The target was an Ecf-type RNA polymerase sigma factor from unclassified Luteitalea.

Target sequence: MTGAGAPDGLVAGLLAEYGRALRGYFRRATGGGDVADDLVQEVFVRVAAASYEPQGRARAWLFTIAHNVLVQHLRRQPRQTVALHERHEPALPAPQDLRAALDQALQQLPDLDRHVFLLSELGGLTYAEIAASCDLTHASVRSRIFRARLALRERLLPPTAPQVGRLRSSTDDDR

Starting minibinder: SETSEFRAMLRDLIRIFMALQELAEKAGDGDKRAREAIEKAIDVLFDMIIKLVLKLDDLDDDEADKEEDDD

Predicted complex (target, then binder):
């Protein structure tokens, strides 16, 4: 793993630009802030040992590494330093309440749906890149992201009115 | 500050989102094209709200105390 490692300035530059986003990714993927810092460090250990630089998609490349670090971590520690979501209702009023509600709603997603969603939103990976990284089909990635967005929308911004025959606004028109 | 601007923007987006949801419900079936356009706008707004919430997380931790300028 030690060969022609990354240039000195590359690691520092990537850490300065993406370190916060990676921390946010790991915090939300694992539900724990303490673990997130260790996982960010592990990403940059791998970047420092890597022989190649990103090919114009540094963010996506970096988050692909982060996903691999996440998967390896979850195999060794099956998760659940998750701050258990408590019985506080999702509120819409203040932005900081919405952030906590988003974090809570993310923890209620199935693990793979949450990871796929975060890779798309925070990592900027295309559906094809996510499919390759997660060993999923493109259709599965699309379906998981769609379900994740619906679940998050319903929890964060609940409907305002009773539903009276308003079912055909859905995009899941099948048959 | 920049964080304050993003918080105000987020609050406005949430208000617009809620108003659009209410408008879509009140419009009912009277204008199906308008209702579909409203729902699409709601989806776009939701994506913007999520991105802004994630951005505020980054800004709150780092740029809250960066106020000095140097020349």

All the structures and binding effects described here were computed rather than measured.

## Design 1: position 53

The first substitution was binder valine 53 to glutamine. The valine lay against the target's Leu98, Arg99 and Leu102.

By the model's reckoning, the variant was a stronger binder than the starting design, and it was carried forward. Gln53 kept the same neighbours, but the binder settled differently, and its Asp58 gained a salt bridge to target Arg28. The benefit may have come from that repositioning.

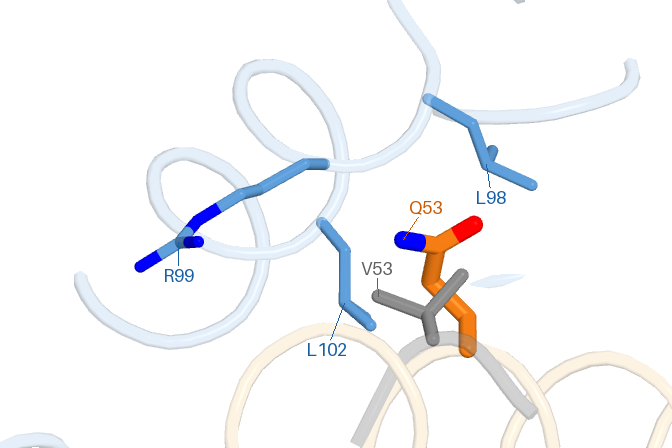
Valine 53 (old side chain, gray) to glutamine (new, orange), with target Leu98, Arg99 and Leu102 in blue. Only one of the repeated predictions is pictured each time, with dashes for its possible hydrogen bonds; some don't hold up in repeat predictions, and the text doesn't count them.

## Design 2: position 43

Binder aspartate 43, which formed a salt bridge with target Arg153, was changed to asparagine.

Introducing asparagine decreased the predicted affinity, so it was not kept. Asn43 still hydrogen-bonded to Arg153, and the binder moved on the target. Trading a charge pair for a neutral bond may have cost something in this particular arrangement.

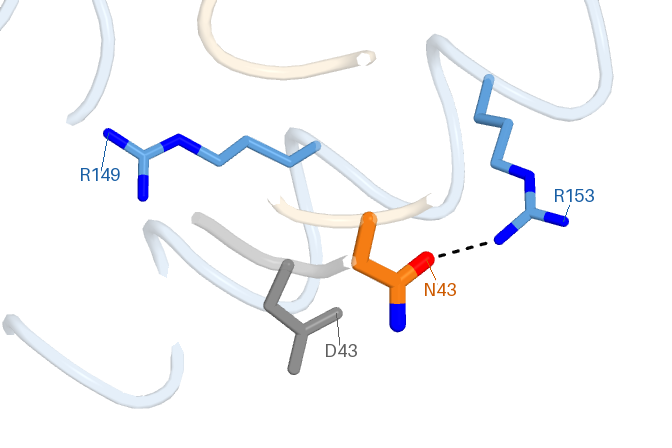
Aspartate 43 to asparagine, with target Arg149 and Arg153.

## Design 3: position 62

Binder aspartate 62 to lysine reversed the charge of a residue that was salt-bridged to target Arg20.

Afterwards, the binder was predicted to hold on about as tightly as the best design so far, which stayed in place. Lys62 rested against Arg20 despite their matching charges. The binder also shifted, and a new salt bridge from its Asp57 to target Arg28 may have offset the loss.

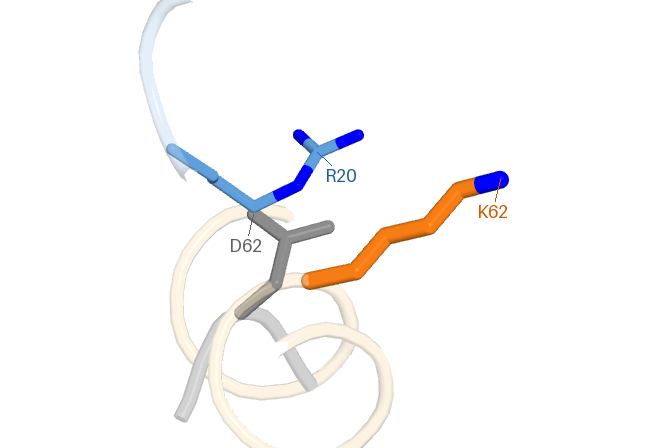
Aspartate 62 to lysine, with target Arg20.

## Design 4: positions 39 and 59

Binder glutamate 39 to glutamine was paired with leucine 59 to glutamate. Glu39 formed a salt bridge with target Arg153, while Leu59 only grazed Arg20.

The model made this a far weaker binder than the best design so far, and both substitutions were dropped. Gln39 hardly reached Arg153, and Glu59 found no lasting partner. The lost salt bridge was a plausible cause, though neither substitution was tested alone.

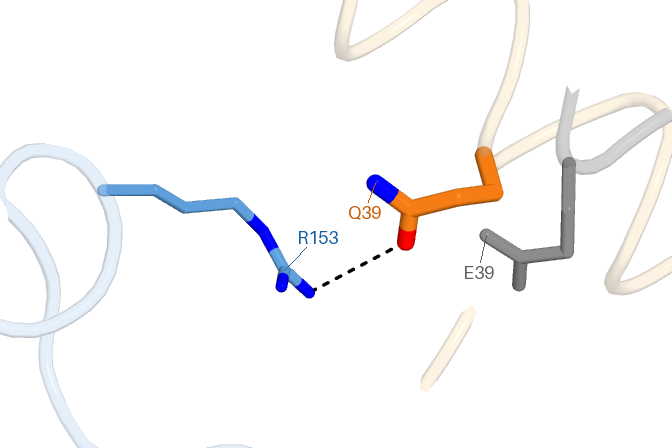
Glutamate 39 to glutamine, with target Arg153.

## Design 5: position 42

Binder isoleucine 42, which leaned on target Arg153, became leucine.

Introducing leucine increased the computed affinity, making this the best design so far. Leu42 met the same arginine, and binder Gln21 gained contact with target Pro159. Leucine generally suits a helix better than isoleucine does, which may have helped, but the contacts revealed little.

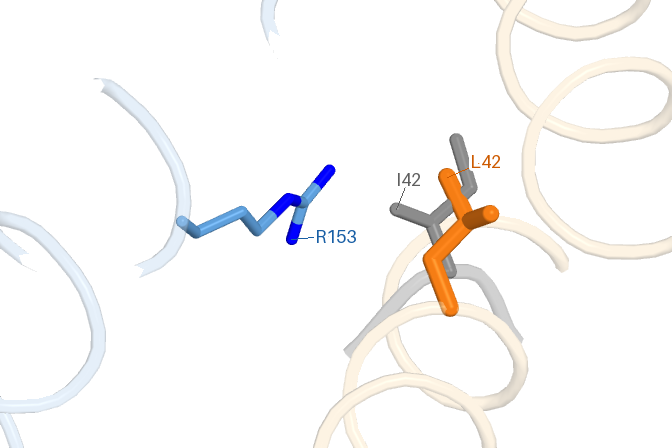
Isoleucine 42 to leucine, with target Arg153.

## Design 6: position 51

Next came binder lysine 51 to isoleucine. The lysine lay against target Glu121.

After this substitution, the modelled binder held on far more loosely than the best design so far, so lysine stayed. Ile51 scarcely met Glu121. A short, branched hydrocarbon probably lacked both the reach and the positive charge to complement that acidic residue.

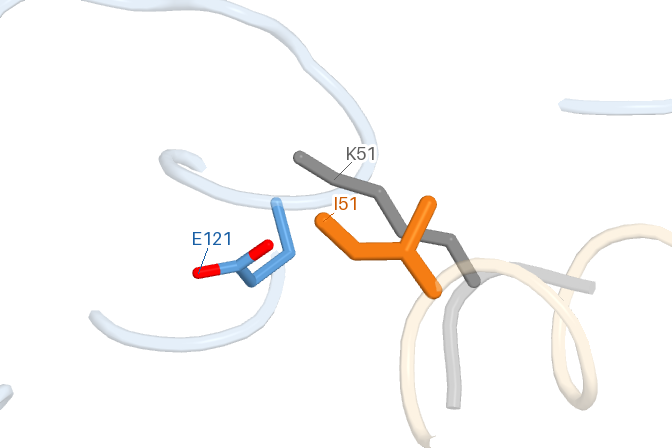
Lysine 51 to isoleucine, with target Glu121.

## Design 7: position 58

Binder aspartate 58 was changed to glycine. The aspartate touched target Arg20 and formed a salt bridge with Arg28.

The variant was predicted to be a weaker binder than the best design so far and was set aside. Gly58 made no consistent target contact, and binder Asp43 lost its salt bridge to target Arg153. Glycine removed a negative charge from an arginine-rich patch and may also have loosened the helix.

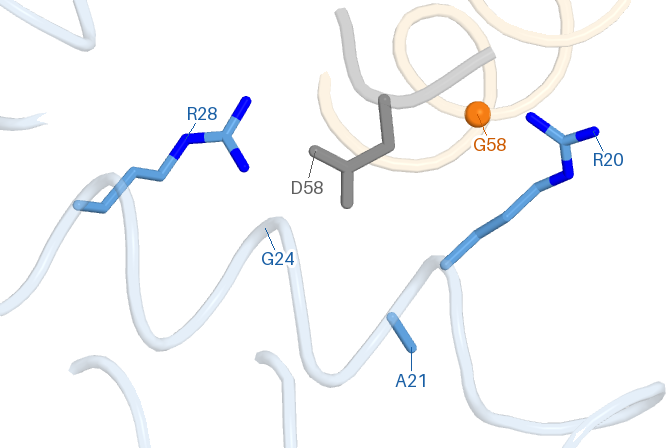
Aspartate 58 to glycine, with target Arg20, Ala21, Gly24 and Arg28.

## Design 8: positions 39, 42 and 46

This design combined binder glutamate 39 to phenylalanine, leucine 42 to isoleucine and phenylalanine 46 to isoleucine. All three old residues met target Arg153, Glu39 through a salt bridge, and Phe46 also touched Leu152 and Leu157.

Introducing them sharply decreased the predicted affinity, and none was kept. The model could not place the binder reliably, so no new contacts could be read. Removing a charge pair and an aromatic ring together may have undermined this end of the interface.

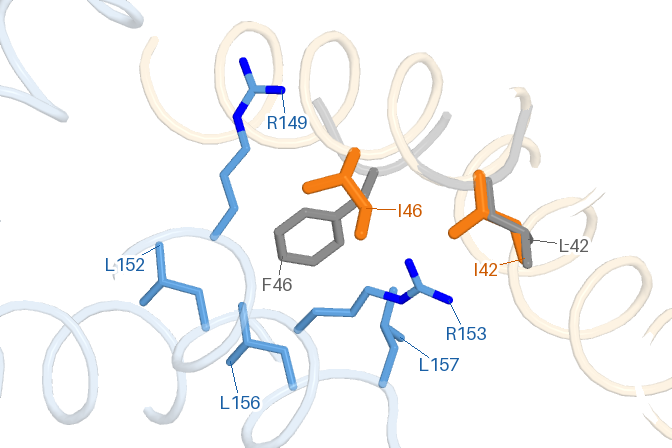
Phenylalanine 46 to isoleucine and leucine 42 to isoleucine, overlaid on the earlier design's pose, with target Arg149, Leu152, Arg153, Leu156 and Leu157.

## Design 9: positions 43, 62 and 65

Binder aspartate 43 to asparagine and aspartate 62 to lysine returned, joined by aspartate 65 to glutamate. Asp43 was salt-bridged to target Arg153 and Asp62 to Arg20 and Arg23, while Asp65 only brushed Arg23.

With these substitutions, the binder was expected to hold on more tightly than the best design so far, and all three were carried forward. Asn43 hydrogen-bonded to Arg153, Lys62 lay beside Arg20, and Glu65 formed salt bridges with Arg20 and Arg23. Binder Asp58 switched its salt bridge to Arg20, and Asp57 took over Arg28. Glutamate's extra reach was an attractive explanation, since the other substitutions had not helped singly, but it was never isolated.

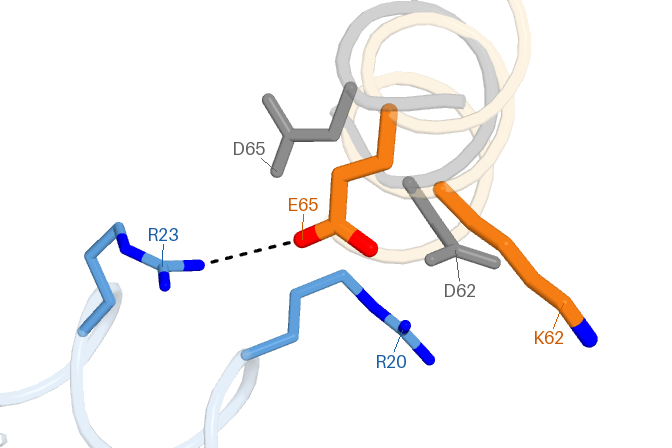
Aspartate 62 to lysine and aspartate 65 to glutamate, with the old binder overlaid on the new pose beside target Arg20 and Arg23.

## Design 10: positions 14, 46 and 54

The binder substitutions were isoleucine 14 to valine, phenylalanine 46 to isoleucine and leucine 54 to valine. On the target, Ile14 skimmed Leu98 and Leu157, Phe46 covered Leu152, Arg153, Leu156 and Leu157, and Leu54 met Arg28, Leu102 and Leu122.

By the model's reckoning, this was a far weaker binder than the best design so far, and it was discarded. The binder moved, bringing Val14 against Leu98. Ile46 exchanged Leu157 for Leu102, while Val54 left Arg28 and Leu102 for Arg20 and Gly24. The smaller side chains probably filled the hydrophobic surface less well, though the blame could not be divided.

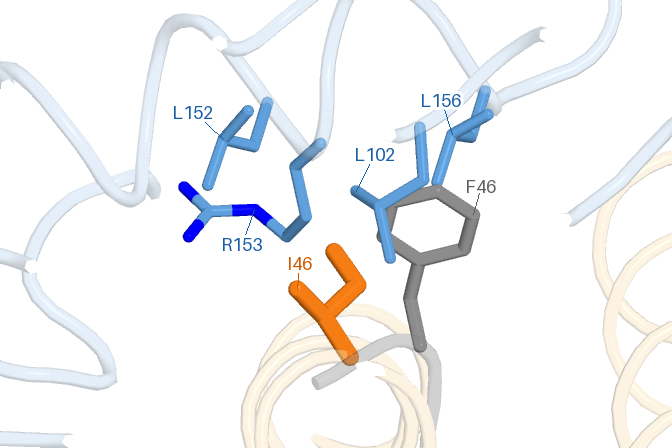
Phenylalanine 46 to isoleucine, with the old binder overlaid on the new pose beside target Leu102, Leu152, Arg153 and Leu156.

## Design 11: positions 47 and 54

Binder aspartate 47 to serine accompanied leucine 54 to phenylalanine. Asp47 formed a salt bridge with target Arg149 but also sat near the negative Glu121. Leu54 touched Arg28, Leu102 and Leu122.

Introducing the pair left the predicted affinity essentially unchanged, and neither was adopted here. Ser47 hydrogen-bonded to Glu121, and Phe54 added Leu118 to the leucine's contacts. Extra packing and reduced repulsion may have balanced the lost salt bridge.

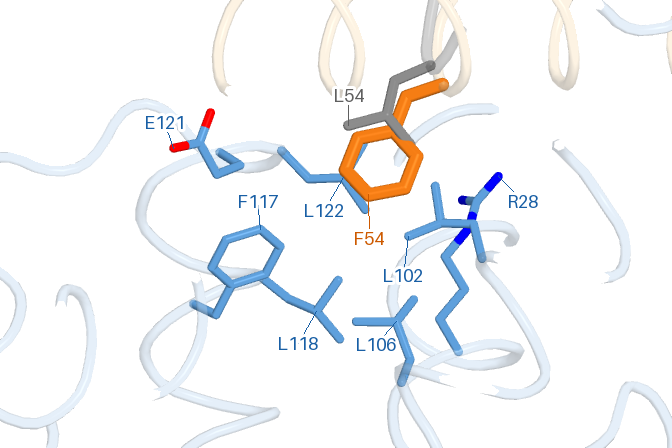
Leucine 54 to phenylalanine, with target Arg28, Leu102, Leu106, Phe117, Leu118, Glu121 and Leu122.

## Design 12: positions 18, 47 and 62

This design made binder methionine 18 to alanine, aspartate 47 to serine and lysine 62 to arginine. Met18 touched target Leu92 and Leu157, Asp47 paired with Arg149, and Lys62 lay against Arg20.

The resulting binder was predicted to hold on about as tightly as the best design so far, which was retained. Ala18 lost steady contact, Ser47 only grazed Arg149, and Arg62 sat by Arg20 as the lysine had. Unless opposing effects cancelled, none of the old side chains was essential.

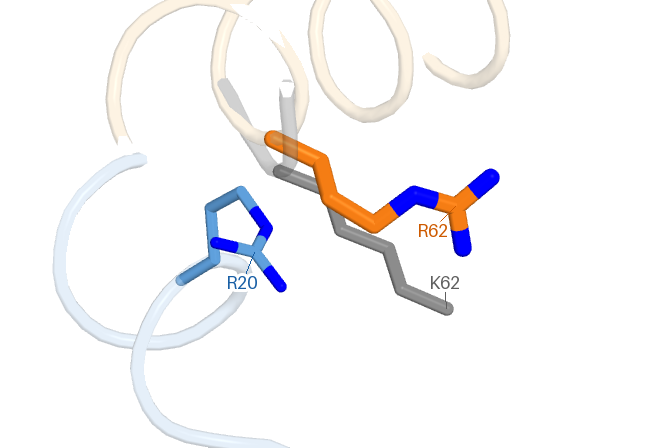
Lysine 62 to arginine, with target Arg20.

## Design 13: position 43

Binder asparagine 43, hydrogen-bonded to target Arg153, was changed back to aspartate.

The model rated this as good a binder as the best design so far, and asparagine stayed. Asp43 made only marginal contact with Arg153 and did not regain its salt bridge. The advantage of aspartate in design 2 therefore seemed to depend on the surrounding interface.

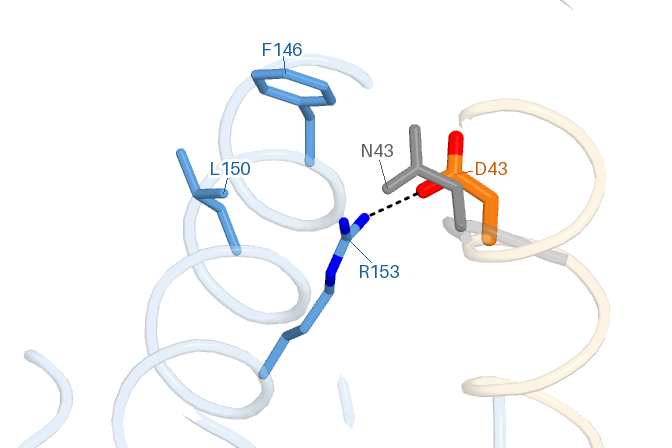
Asparagine 43 to aspartate, with target Phe146, Leu150 and Arg153.

## Design 14: position 58

Binder aspartate 58 to glycine was tried again, now that the aspartate was salt-bridged to target Arg20.

Introducing glycine greatly decreased the computed affinity, so aspartate remained. Gly58 hardly met Arg20. Farther away, binder Gln21 lost target Leu157 and Pro159, and Leu42 lost Arg153. As in design 7, both the missing charge and a more flexible helix could have contributed.

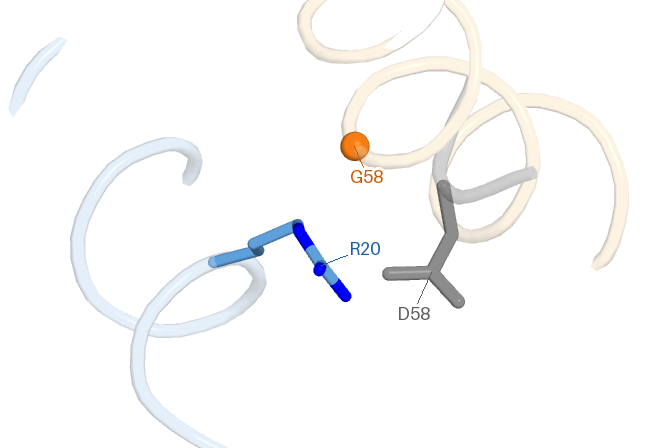
Aspartate 58 to glycine, with target Arg20.

## Design 15: positions 27 and 54

Binder alanine 27 to valine was combined with leucine 54 to phenylalanine. Ala27 had no regular target partner, while Leu54 touched Arg28, Leu102 and Leu122.

After these substitutions, the modelled binder held on more tightly than the best design so far, and both were kept. Val27 also stayed clear of the target, whereas Phe54 retained the leucine's partners and added Phe117 and Glu121. The ring may have filled this site better. However, it had brought no net gain alongside Ser47 in design 11, and an indirect effect of Val27 could not be excluded.

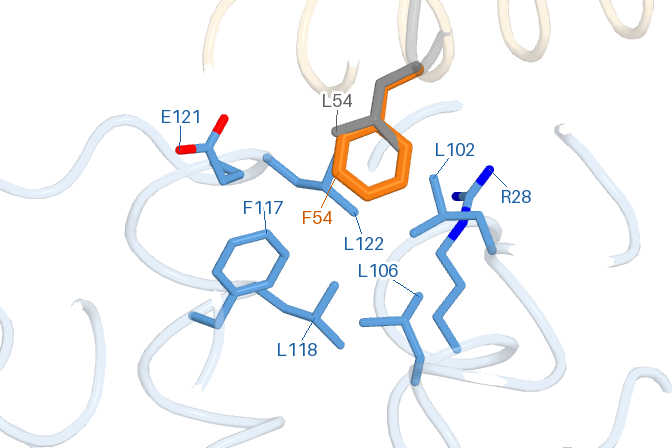
Leucine 54 to phenylalanine, with target Arg28, Leu102, Leu106, Phe117, Leu118, Glu121 and Leu122.

## Design 16: positions 49 and 51

Binder isoleucine 49 to leucine came with lysine 51 to arginine. Ile49 brushed target Leu98 and Leu157, while Lys51 formed a salt bridge with Glu121 near the positive Arg149.

The variant was predicted to be a weaker binder than the best design so far and was not kept. Arg51 preserved the salt bridge, Leu49 grazed only Leu157, and binder Asp61 lost contact with target Arg20. These small differences did not clearly explain the drop.

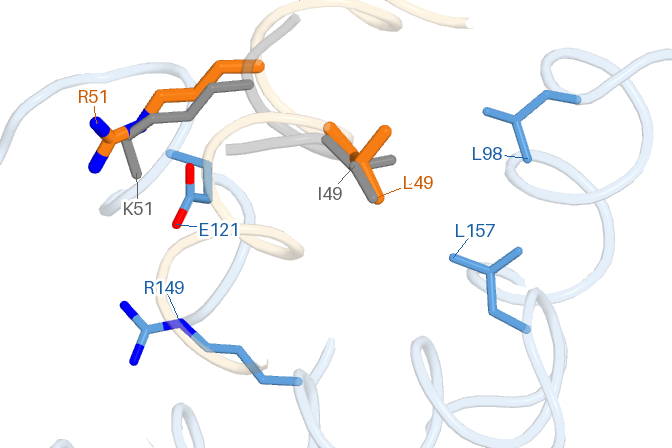
Lysine 51 to arginine and isoleucine 49 to leucine, with target Leu98, Glu121, Arg149 and Leu157.

## The final design

Design 15 was the best overall, with a confidently modelled interface and far stronger predicted binding than the start. It carried Val27, Leu42, Asn43, Gln53, Phe54, Lys62 and Glu65.

Final sequence: SETSEFRAMLRDLIRIFMALQELAEKVGDGDKRAREAIEKALNVLFDMIIKLQFKLDDLDDKEAEKEEDDD

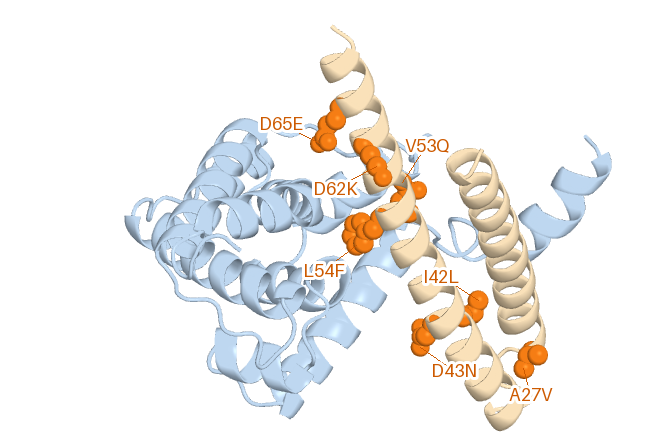
The final complex, with the target pale blue, the binder pale orange and side chains that differ from the start as orange spheres.

## What this target wants from a binder

The predictions favored an interface carried mainly by the binder's second helix, with large hydrophobic side chains in the middle. Phe46 covered target Leu152, Arg153, Leu156 and Leu157, Ile50 met Leu102, and Phe54 sat among Leu102, Phe117 and Leu122. Leucine was preferred to isoleucine at binder position 42, and glutamine to valine at 53.

Around that centre, they favored complementary charges. Binder Glu39 faced target Arg153, and Lys51 faced Glu121. The binder's Asp57, Asp58, Asp61 and Glu65 engaged the patch formed by target Arg20, Arg23, Arg28 and Arg99. Binder positions 18, 47 and 62 appeared more forgiving, and the preference at 43 depended on context.

The clearest things to avoid were glycine at binder position 58 and isoleucine at 51, each predicted to weaken binding on its own. Designs that removed the charge at 39 or shrank the side chains at 46 and 54 also fared badly in the model, though always in combination with other substitutions.